Nanobody design against an ATP synthase delta/epsilon subunit

The target is the ATP synthase F1 complex delta/epsilon subunit N-terminal domain-containing protein from Saganbacteria: MKAFDLEIIYPGKKAFSAKIVSLVAPALDGKLGILARHAPLLSLLRKGKLEAKQADGKEISFDLDSGLLRAENNRVQVFML

The starting nanobody, numbered sequentially along the chain: QVQLQESGGGSVQAGGSLKLSCAASGRTDDIENIGWFRQAPGQDREFVATINVLGIREYADSVKGRFTISRDNAKNTGYLQMNSLKPEDTAVYYCAASREFNGDGVEDIDYWGQGTQVTVSS

Predicted starting complex, target first:
């Protein structure tokens, strides 16, 4: 599977970065799935769990209360609010 | 200058549960990741799970859905809840801590615990 960049950004804190092959995020209107070469999009995230899979089979998971997801240029940024 | 103290290991039947704890003490202010690796006899030490200071968790594919990692940053303590245990989970479990924000390999680990035995009987 093709990889893309994930960045998770907290206000005034470090950004977490990883190369991933898939992402599932808790958008306001349901779960949002993202793969490589995704179309540009901007989505508000509600309380829920974000999960991503790396090429080696490892899985990333974290809980968020709210956020903003921006996808473009084979990169996804999640801004924690 | 960081000491890791594991607890919670033991013997259980297949399908059972155990909860491991790892308390960090000493100069803990630059620890980014707390996690577990495990080593079965005759095998290399393998990654199990980590959690960083922001609560971002990583799991080996073999334990996803069965193990849950968490941490209490105020106590500098990590926890591994192990459910639906299988005989192949039998190993010495080592607490691991690293100053690397994304570190999850053996070579990225700065501090190791002494290990705690987990034995799962069929």
């Amino acid at each position: 599977m093709k990889a893309f960049d994930l960045e998770i950004i907290y206000p005034g804190k470090k950004a977490f970065s990883a190369k991933i092959v898939s992402l599932v995020a808790p958008a306001l209107d349901g779960k949002l799935g993202i793969l490589a070469r995704h179309a540009p999009l901007l989505s508000l995230l509600r309380k829920g769990k974000l999960e991503a899979k790396q090429a080696d089979g490892k899985e990333i998971s974290f809980d968020l209360d709210s956020g903003l997801l921006r996808a473009e240029n084979n990169r996804v940024q999640v801004f924690m609010l | 200058q960081v000491q890791l103290q594991e607890s919670g290991g033991g013997s259980v039947q297949a399908g059972g549960s155990l909860k491991l704890s790892c308390a960090a003490s000493g100069r803990t202010d630059d620890i980014e990741n707390i996690g577990w690796f495990r080593q079965a006899p005759g095998q290399d030490r393998e990654f199990v799970a980590t959690i960083n200071v922001l609560g971002i968790r990583e799991y080996a594919d073999s334990v996803k859905g069965r193990f849950t990692i968490s941490r209490d940053n105020a106590k500098n303590t990590g926890y591994l809840q192990m459910n639906s245990l299988k005989p192949e989970d039998t190993a010495v479990y080592y607490c691991a801590a690293s100053r690397e924000f994304n570190g999850d390999g053996v070579e990225d680990i700065d501090y190791w615990g002494q290990g705690t035995q987990v034995t799962v009987s069929s």

Everything said here about structures and binding comes from computational prediction, with nothing measured.

1. Q: The binder's E32 in CDR1 makes no lasting target contact, while F101 in CDR3 rests against target K14, A15 and F16. What does E32I+F101V do? A: It is predicted to be harmful, and the starting design remains the parent. The variant finds no reliable binding position. Valine may be too short to replace the ring, but either swap could be responsible.

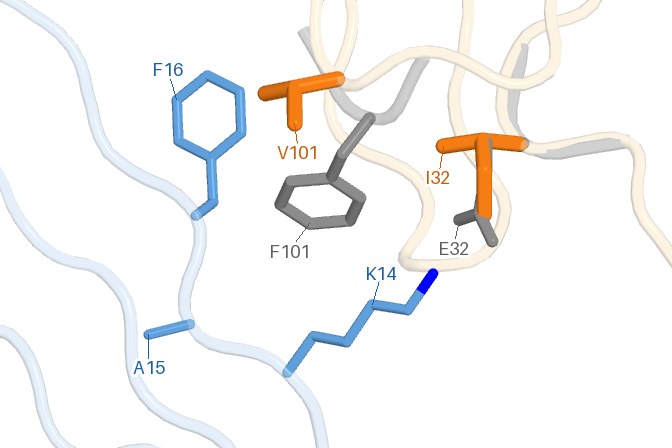
E32I+F101V laid onto the parent's pose near target K14, A15 and F16, with old side chains gray, new ones orange and target residues blue. Only one of the repeated predictions is pictured each time, with dashes for its possible hydrogen bonds; some don't hold up in repeat predictions, and the text doesn't count them.

2. Q: I56 in CDR2 nestles against target I8, F16 and F62. How does its isomer fare in I56L? A: The calculation disfavors it, so the parent stays. No dependable pose emerges. Since the swap moves a branch without changing size, this hydrophobic patch probably selects for shape.

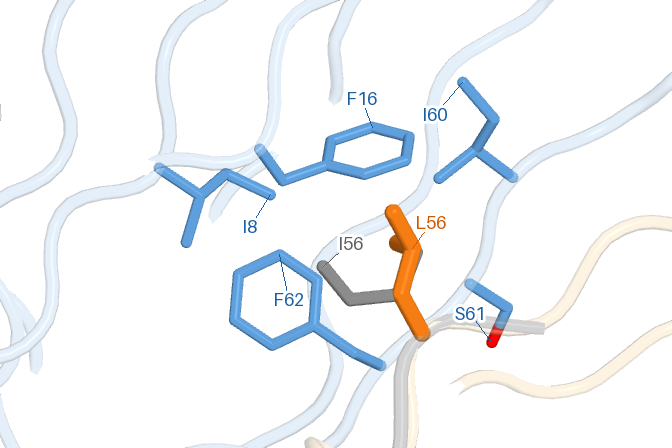
I56L laid onto the parent's pose near target I8, F16 and F62.

3. Q: Binder E32 has no steady partner, and E58 in CDR2 lies against target I60. What follows from E32D+E58I? A: The pair is expected to enhance affinity greatly and becomes the parent. D32 still lacks a steady partner, while I58 touches target F16, K58 and I60. Replacing a charge with hydrocarbon beside these largely nonpolar groups plausibly helps, although neither swap is tested alone. Meanwhile, binder F101 loses target K14 and A15, and binder N102 leaves target F16.

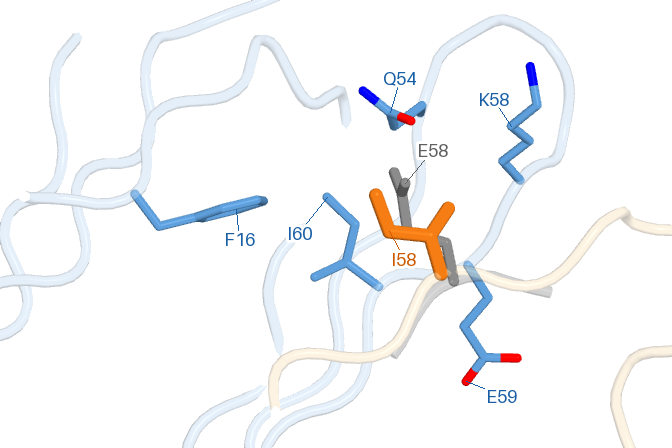
E58I with target F16, K58 and I60.

4. Q: Binder F101 now touches only target F16. What about F101L? A: This swap is predicted to be helpful and is carried forward. L101 reaches both K14 and F16 on the target, and binder D32 gains a salt bridge to that K14. A smaller, flexible hydrophobic side chain may let the lysine settle between its partners.

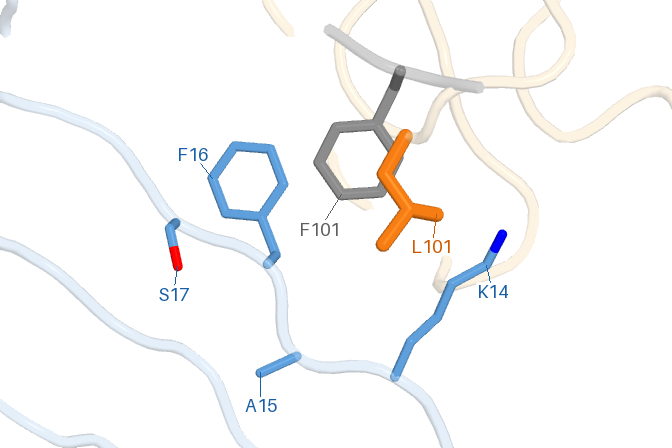
F101L with target K14, A15 and F16.

5. Q: Y59 in CDR2 forms a backbone-to-backbone hydrogen bond with target E59, and G103 in CDR3 has no persistent contact. How does Y59H+G103A compare? A: The calculation favors it, making it the new parent. H59 keeps the backbone bond, A103 gains no steady partner, and binder R57 now sits near the like charge of target K49. These contacts do not explain the gain. Alanine might stiffen the loop, but the swaps cannot be separated.

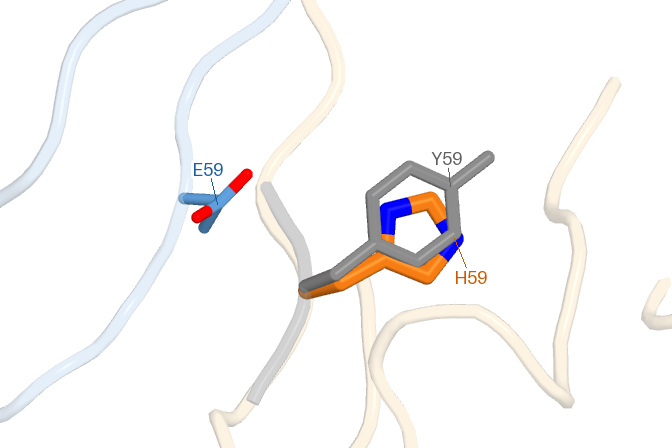
Y59H with target E59.

6. Q: Binder I58 touches target K58 and I60, while D104 in CDR3 lies against that lysine and forms a salt bridge with it. What happens with I58F+D104T? A: The variant is expected to reduce affinity and is set aside. F58 contacts target F16 and I60, and T104 touches the lysine without pairing charges. Binder L54, I56 and K64 lose their respective links to target Y10 (a hydrogen bond), I8 and E59 (a salt bridge). Crowding by the ring, the missing charge, or both could be responsible.

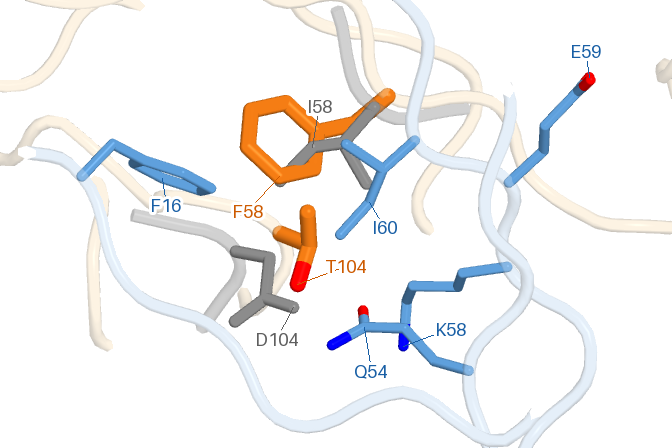
I58F+D104T with target F16, K58 and I60.

7. Q: L54 in CDR2 leans on target Y10 and hydrogen-bonds to it through its own backbone, while binder I56 meets target I8, F16 and F62. What do aromatic rings do in L54F+I56Y? A: They are predicted to be very harmful, and the parent stands. The variant cannot be placed with confidence. Given the result with I56L, a bulky tyrosine at 56 is a reasonable suspect, though F54 may contribute.

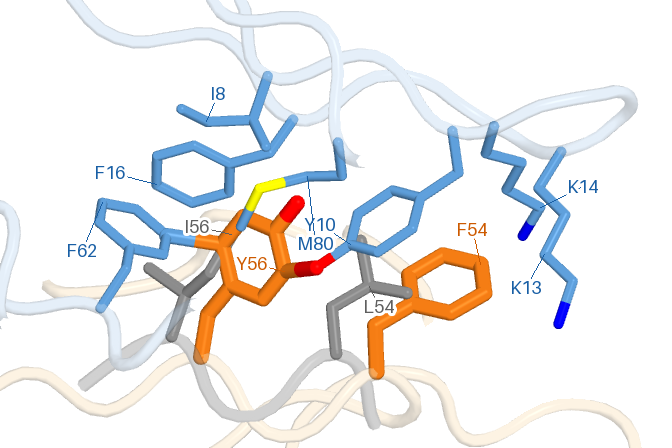
L54F+I56Y with target I8, Y10, F16 and F62.

8. Q: N102 in CDR3 touches target F16 again in this parent and hydrogen-bonds to the backbone of target S17. How does N102Y fare? A: It is predicted to be harmless but no advance, so it is not kept. Y102 lies against target F16 and A18 and hydrogen-bonds to target Q54. The S17 bond disappears, as do binder K64's salt bridge and L101's contact with target F16. Gains and losses apparently balance.

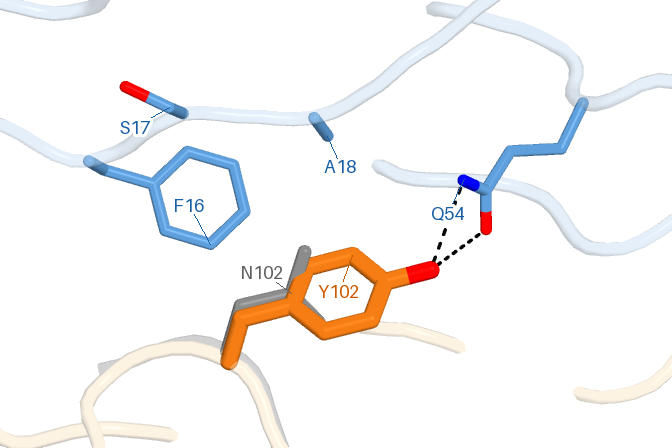
N102Y with target F16, S17, A18 and Q54.

9. Q: Starting again from binder N102, with its links to target F16 and S17, what does N102W bring? A: It is disfavored by the calculation, and asparagine stays. W102 spreads across target F16, A18, Q54 and I60 without a hydrogen bond. Binder I56 loses target I8, I58 loses target I60, and L54 loses its backbone bond. The larger ring seems to win contacts by unseating CDR2.

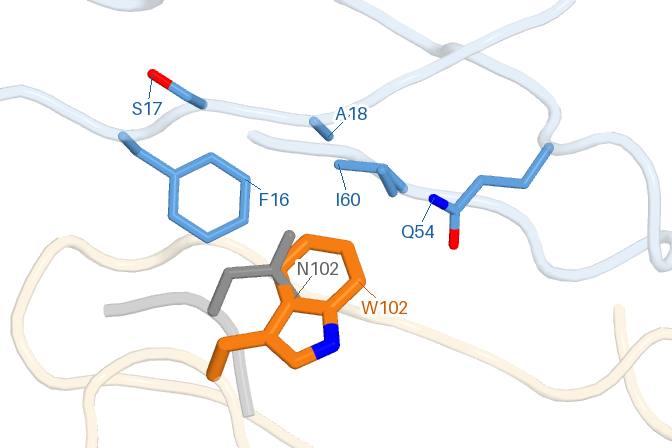
N102W with target F16, A18, Q54 and I60.

10. Q: Binder L54 contacts target Y10, and neighboring G55 only grazes target S61 and F62. What is the effect of L54Q+G55T? A: Expected affinity is about unchanged, and the parent is retained. The binder's Q54 still rests on Y10, though without the backbone bond, and T55 remains at the fringe. Neither leucine nor glycine appears essential here.

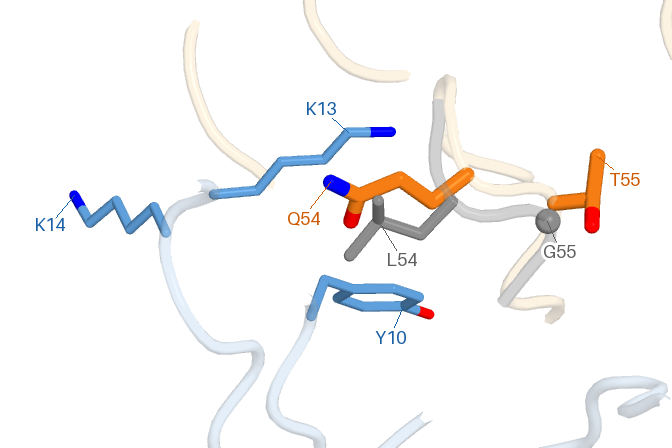
L54Q+G55T with target Y10, K13 and K14.

11. Q: N52 in CDR2 brushes target F16. Binder R57 pairs backbones with target S61, forms a salt bridge with target D63 and sits near target K49. What comes of N52D+R57L? A: The pair is expected to reduce affinity sharply and is dropped. D52 still skims F16, and L57 keeps only the backbone bond. Binder D104 loses its salt bridge, L54 loses its hydrogen bond, and framework D61 approaches the like charge of target E59. An acid beside the hydrophobic patch may be costly, as may leucine in polar surroundings.

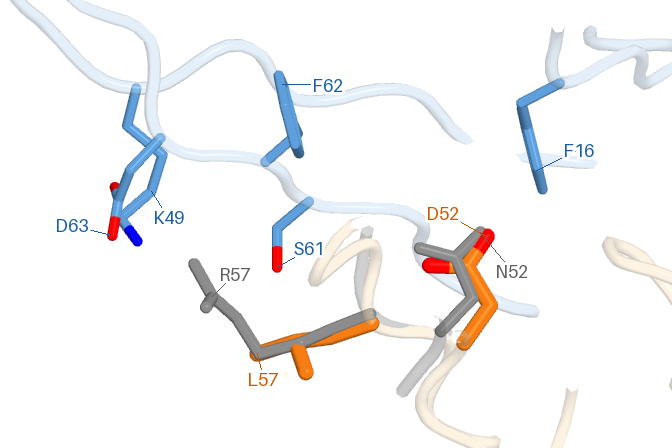
N52D+R57L with target F16, K49, S61 and D63.

12. Q: What if binder R57, bonded to target S61 and D63, is changed alone, as R57S? A: The calculation is indifferent, so the parent remains. S57 keeps the backbone pairing and adds a hydrogen bond to the S61 backbone. Binder D104 gains a backbone bond to target K58, while K64 loses its salt bridge. The D63 bridge thus looks replaceable, perhaps because removing arginine also relieves repulsion from target K49. Its loss alone is unlikely to explain the previous variant.

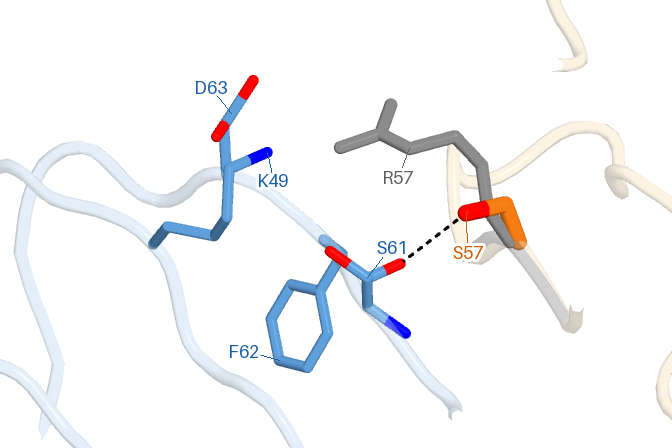
R57S with target K49, S61 and D63.

13. Q: Binder L54 sits against target Y10, and L101 against target K14 and F16. How does L54V+L101N turn out? A: It is predicted to be harmless, without replacing the parent. V54 still touches Y10 but lacks the backbone bond, and N101 trades nonpolar contacts for a hydrogen bond to the backbone of target A15. Binder K64's salt bridge and N102's contact with target F16 go. The new bond may offset these losses.

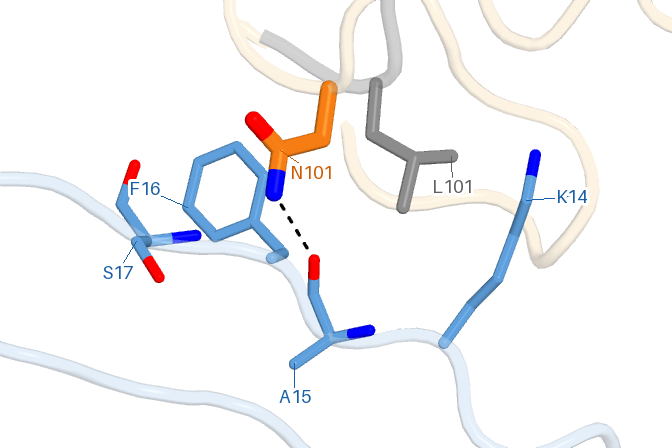
L101N with target K14, A15 and F16.

14. Q: Binder R57 bonds to target S61 and D63, and I58 touches target K58 and I60. What does R57Q+I58P do? A: The calculation strongly disfavors it, leaving the parent in place. No convincing complex forms. Proline is the likelier cause, since it can distort a strand and here falls between the residues that pair with the target's backbone, but it is not tested alone.

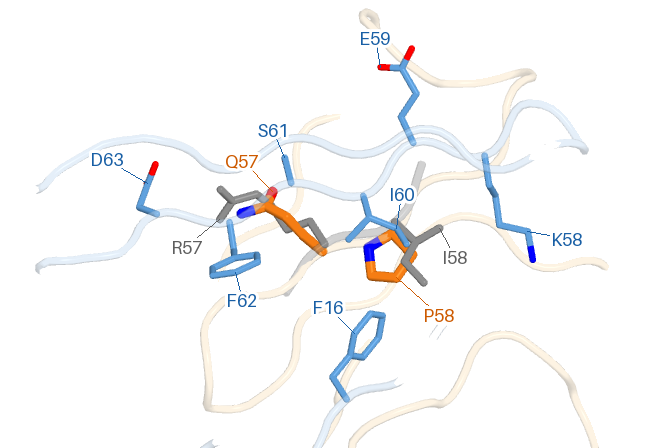
R57Q+I58P with target E59, I60, S61 and D63.

15. Q: Binder L54 contacts target Y10, and N102 contacts target F16 and S17. What happens with L54D+N102W? A: The combination is predicted to be very harmful and is discarded. D54 touches Y10 and forms a salt bridge with target K13, while W102 meets target F16 and A18. Binder K64's salt bridge and L101's contact with F16 vanish. The setback exceeds that of N102W alone, suggesting that aspartate adds a cost, perhaps by shedding water beside the tyrosine ring.

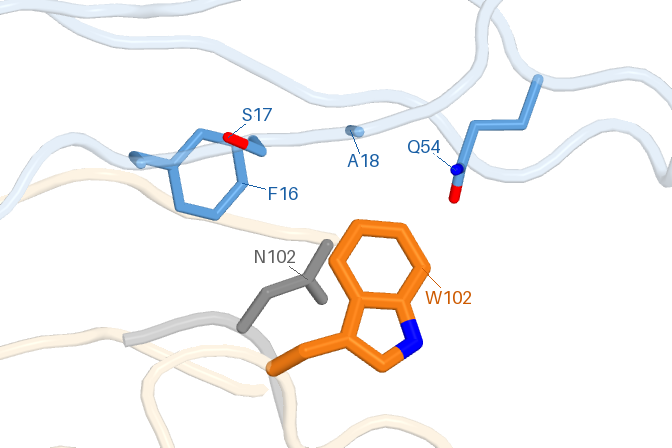
N102W with target F16, S17 and A18.

16. Q: Binder L54 has both side-chain and backbone contact with target Y10. How does L54I compare? A: Predicted affinity hardly moves, and the parent is kept. I54 stays against Y10, although the backbone bond and binder K64's salt bridge are lost. This site appears less particular about branching than position 56.

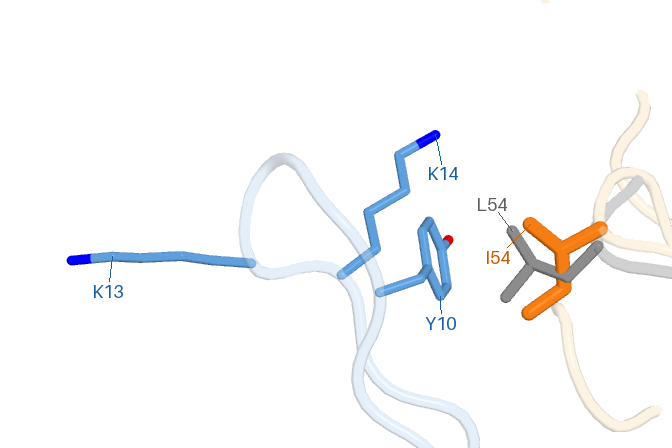
L54I with target Y10, K13 and K14.

The best design overall is variant 5, which carries E32D+E58I+Y59H+F101L+G103A. It has a confidently modelled interface and is strongly favored over the start by the calculation.

Its sequence is: QVQLQESGGGSVQAGGSLKLSCAASGRTDDIDNIGWFRQAPGQDREFVATINVLGIRIHADSVKGRFTISRDNAKNTGYLQMNSLKPEDTAVYYCAASRELNADGVEDIDYWGQGTQVTVSS

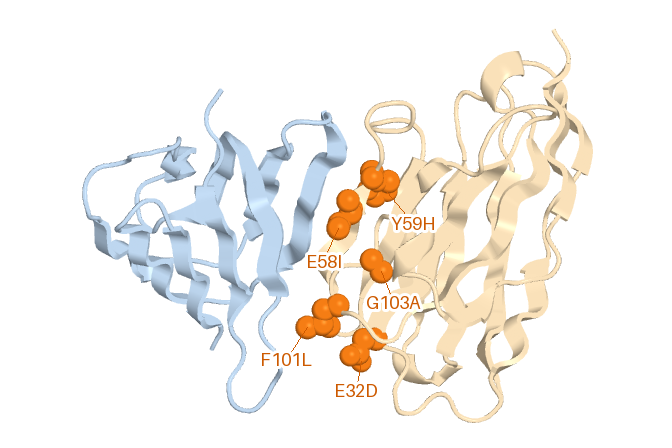
The final complex, with the target pale blue, the binder pale orange and side chains that differ from the start as orange spheres.

What does this target want? The predictions favor a CDR2 strand that pairs backbones with target S61 and E59 through binder positions 57 and 59. They favor isoleucine at 56, against target I8, F16 and F62, and the best design also has isoleucine at 58, against target K58 and I60. That lysine is also held by framework F47 and an acid at 104.

Elsewhere in the binder there is more freedom. Position 54 accepts uncharged, nonaromatic side chains against target Y10, and 57 accepts arginine or serine. Leucine beats phenylalanine at 101, with asparagine tolerated alongside V54, and 102 takes asparagine or tyrosine. The K64 salt bridge appears dispensable.

The predictions argue against leucine at 56 and tryptophan at 102. With less certainty, because these swaps come in pairs, they also warn against proline at 58, aromatic rings at 56 or 58, and acids at 52 or 54. Extra contacts seem worthwhile only when they leave the CDR2 core seated.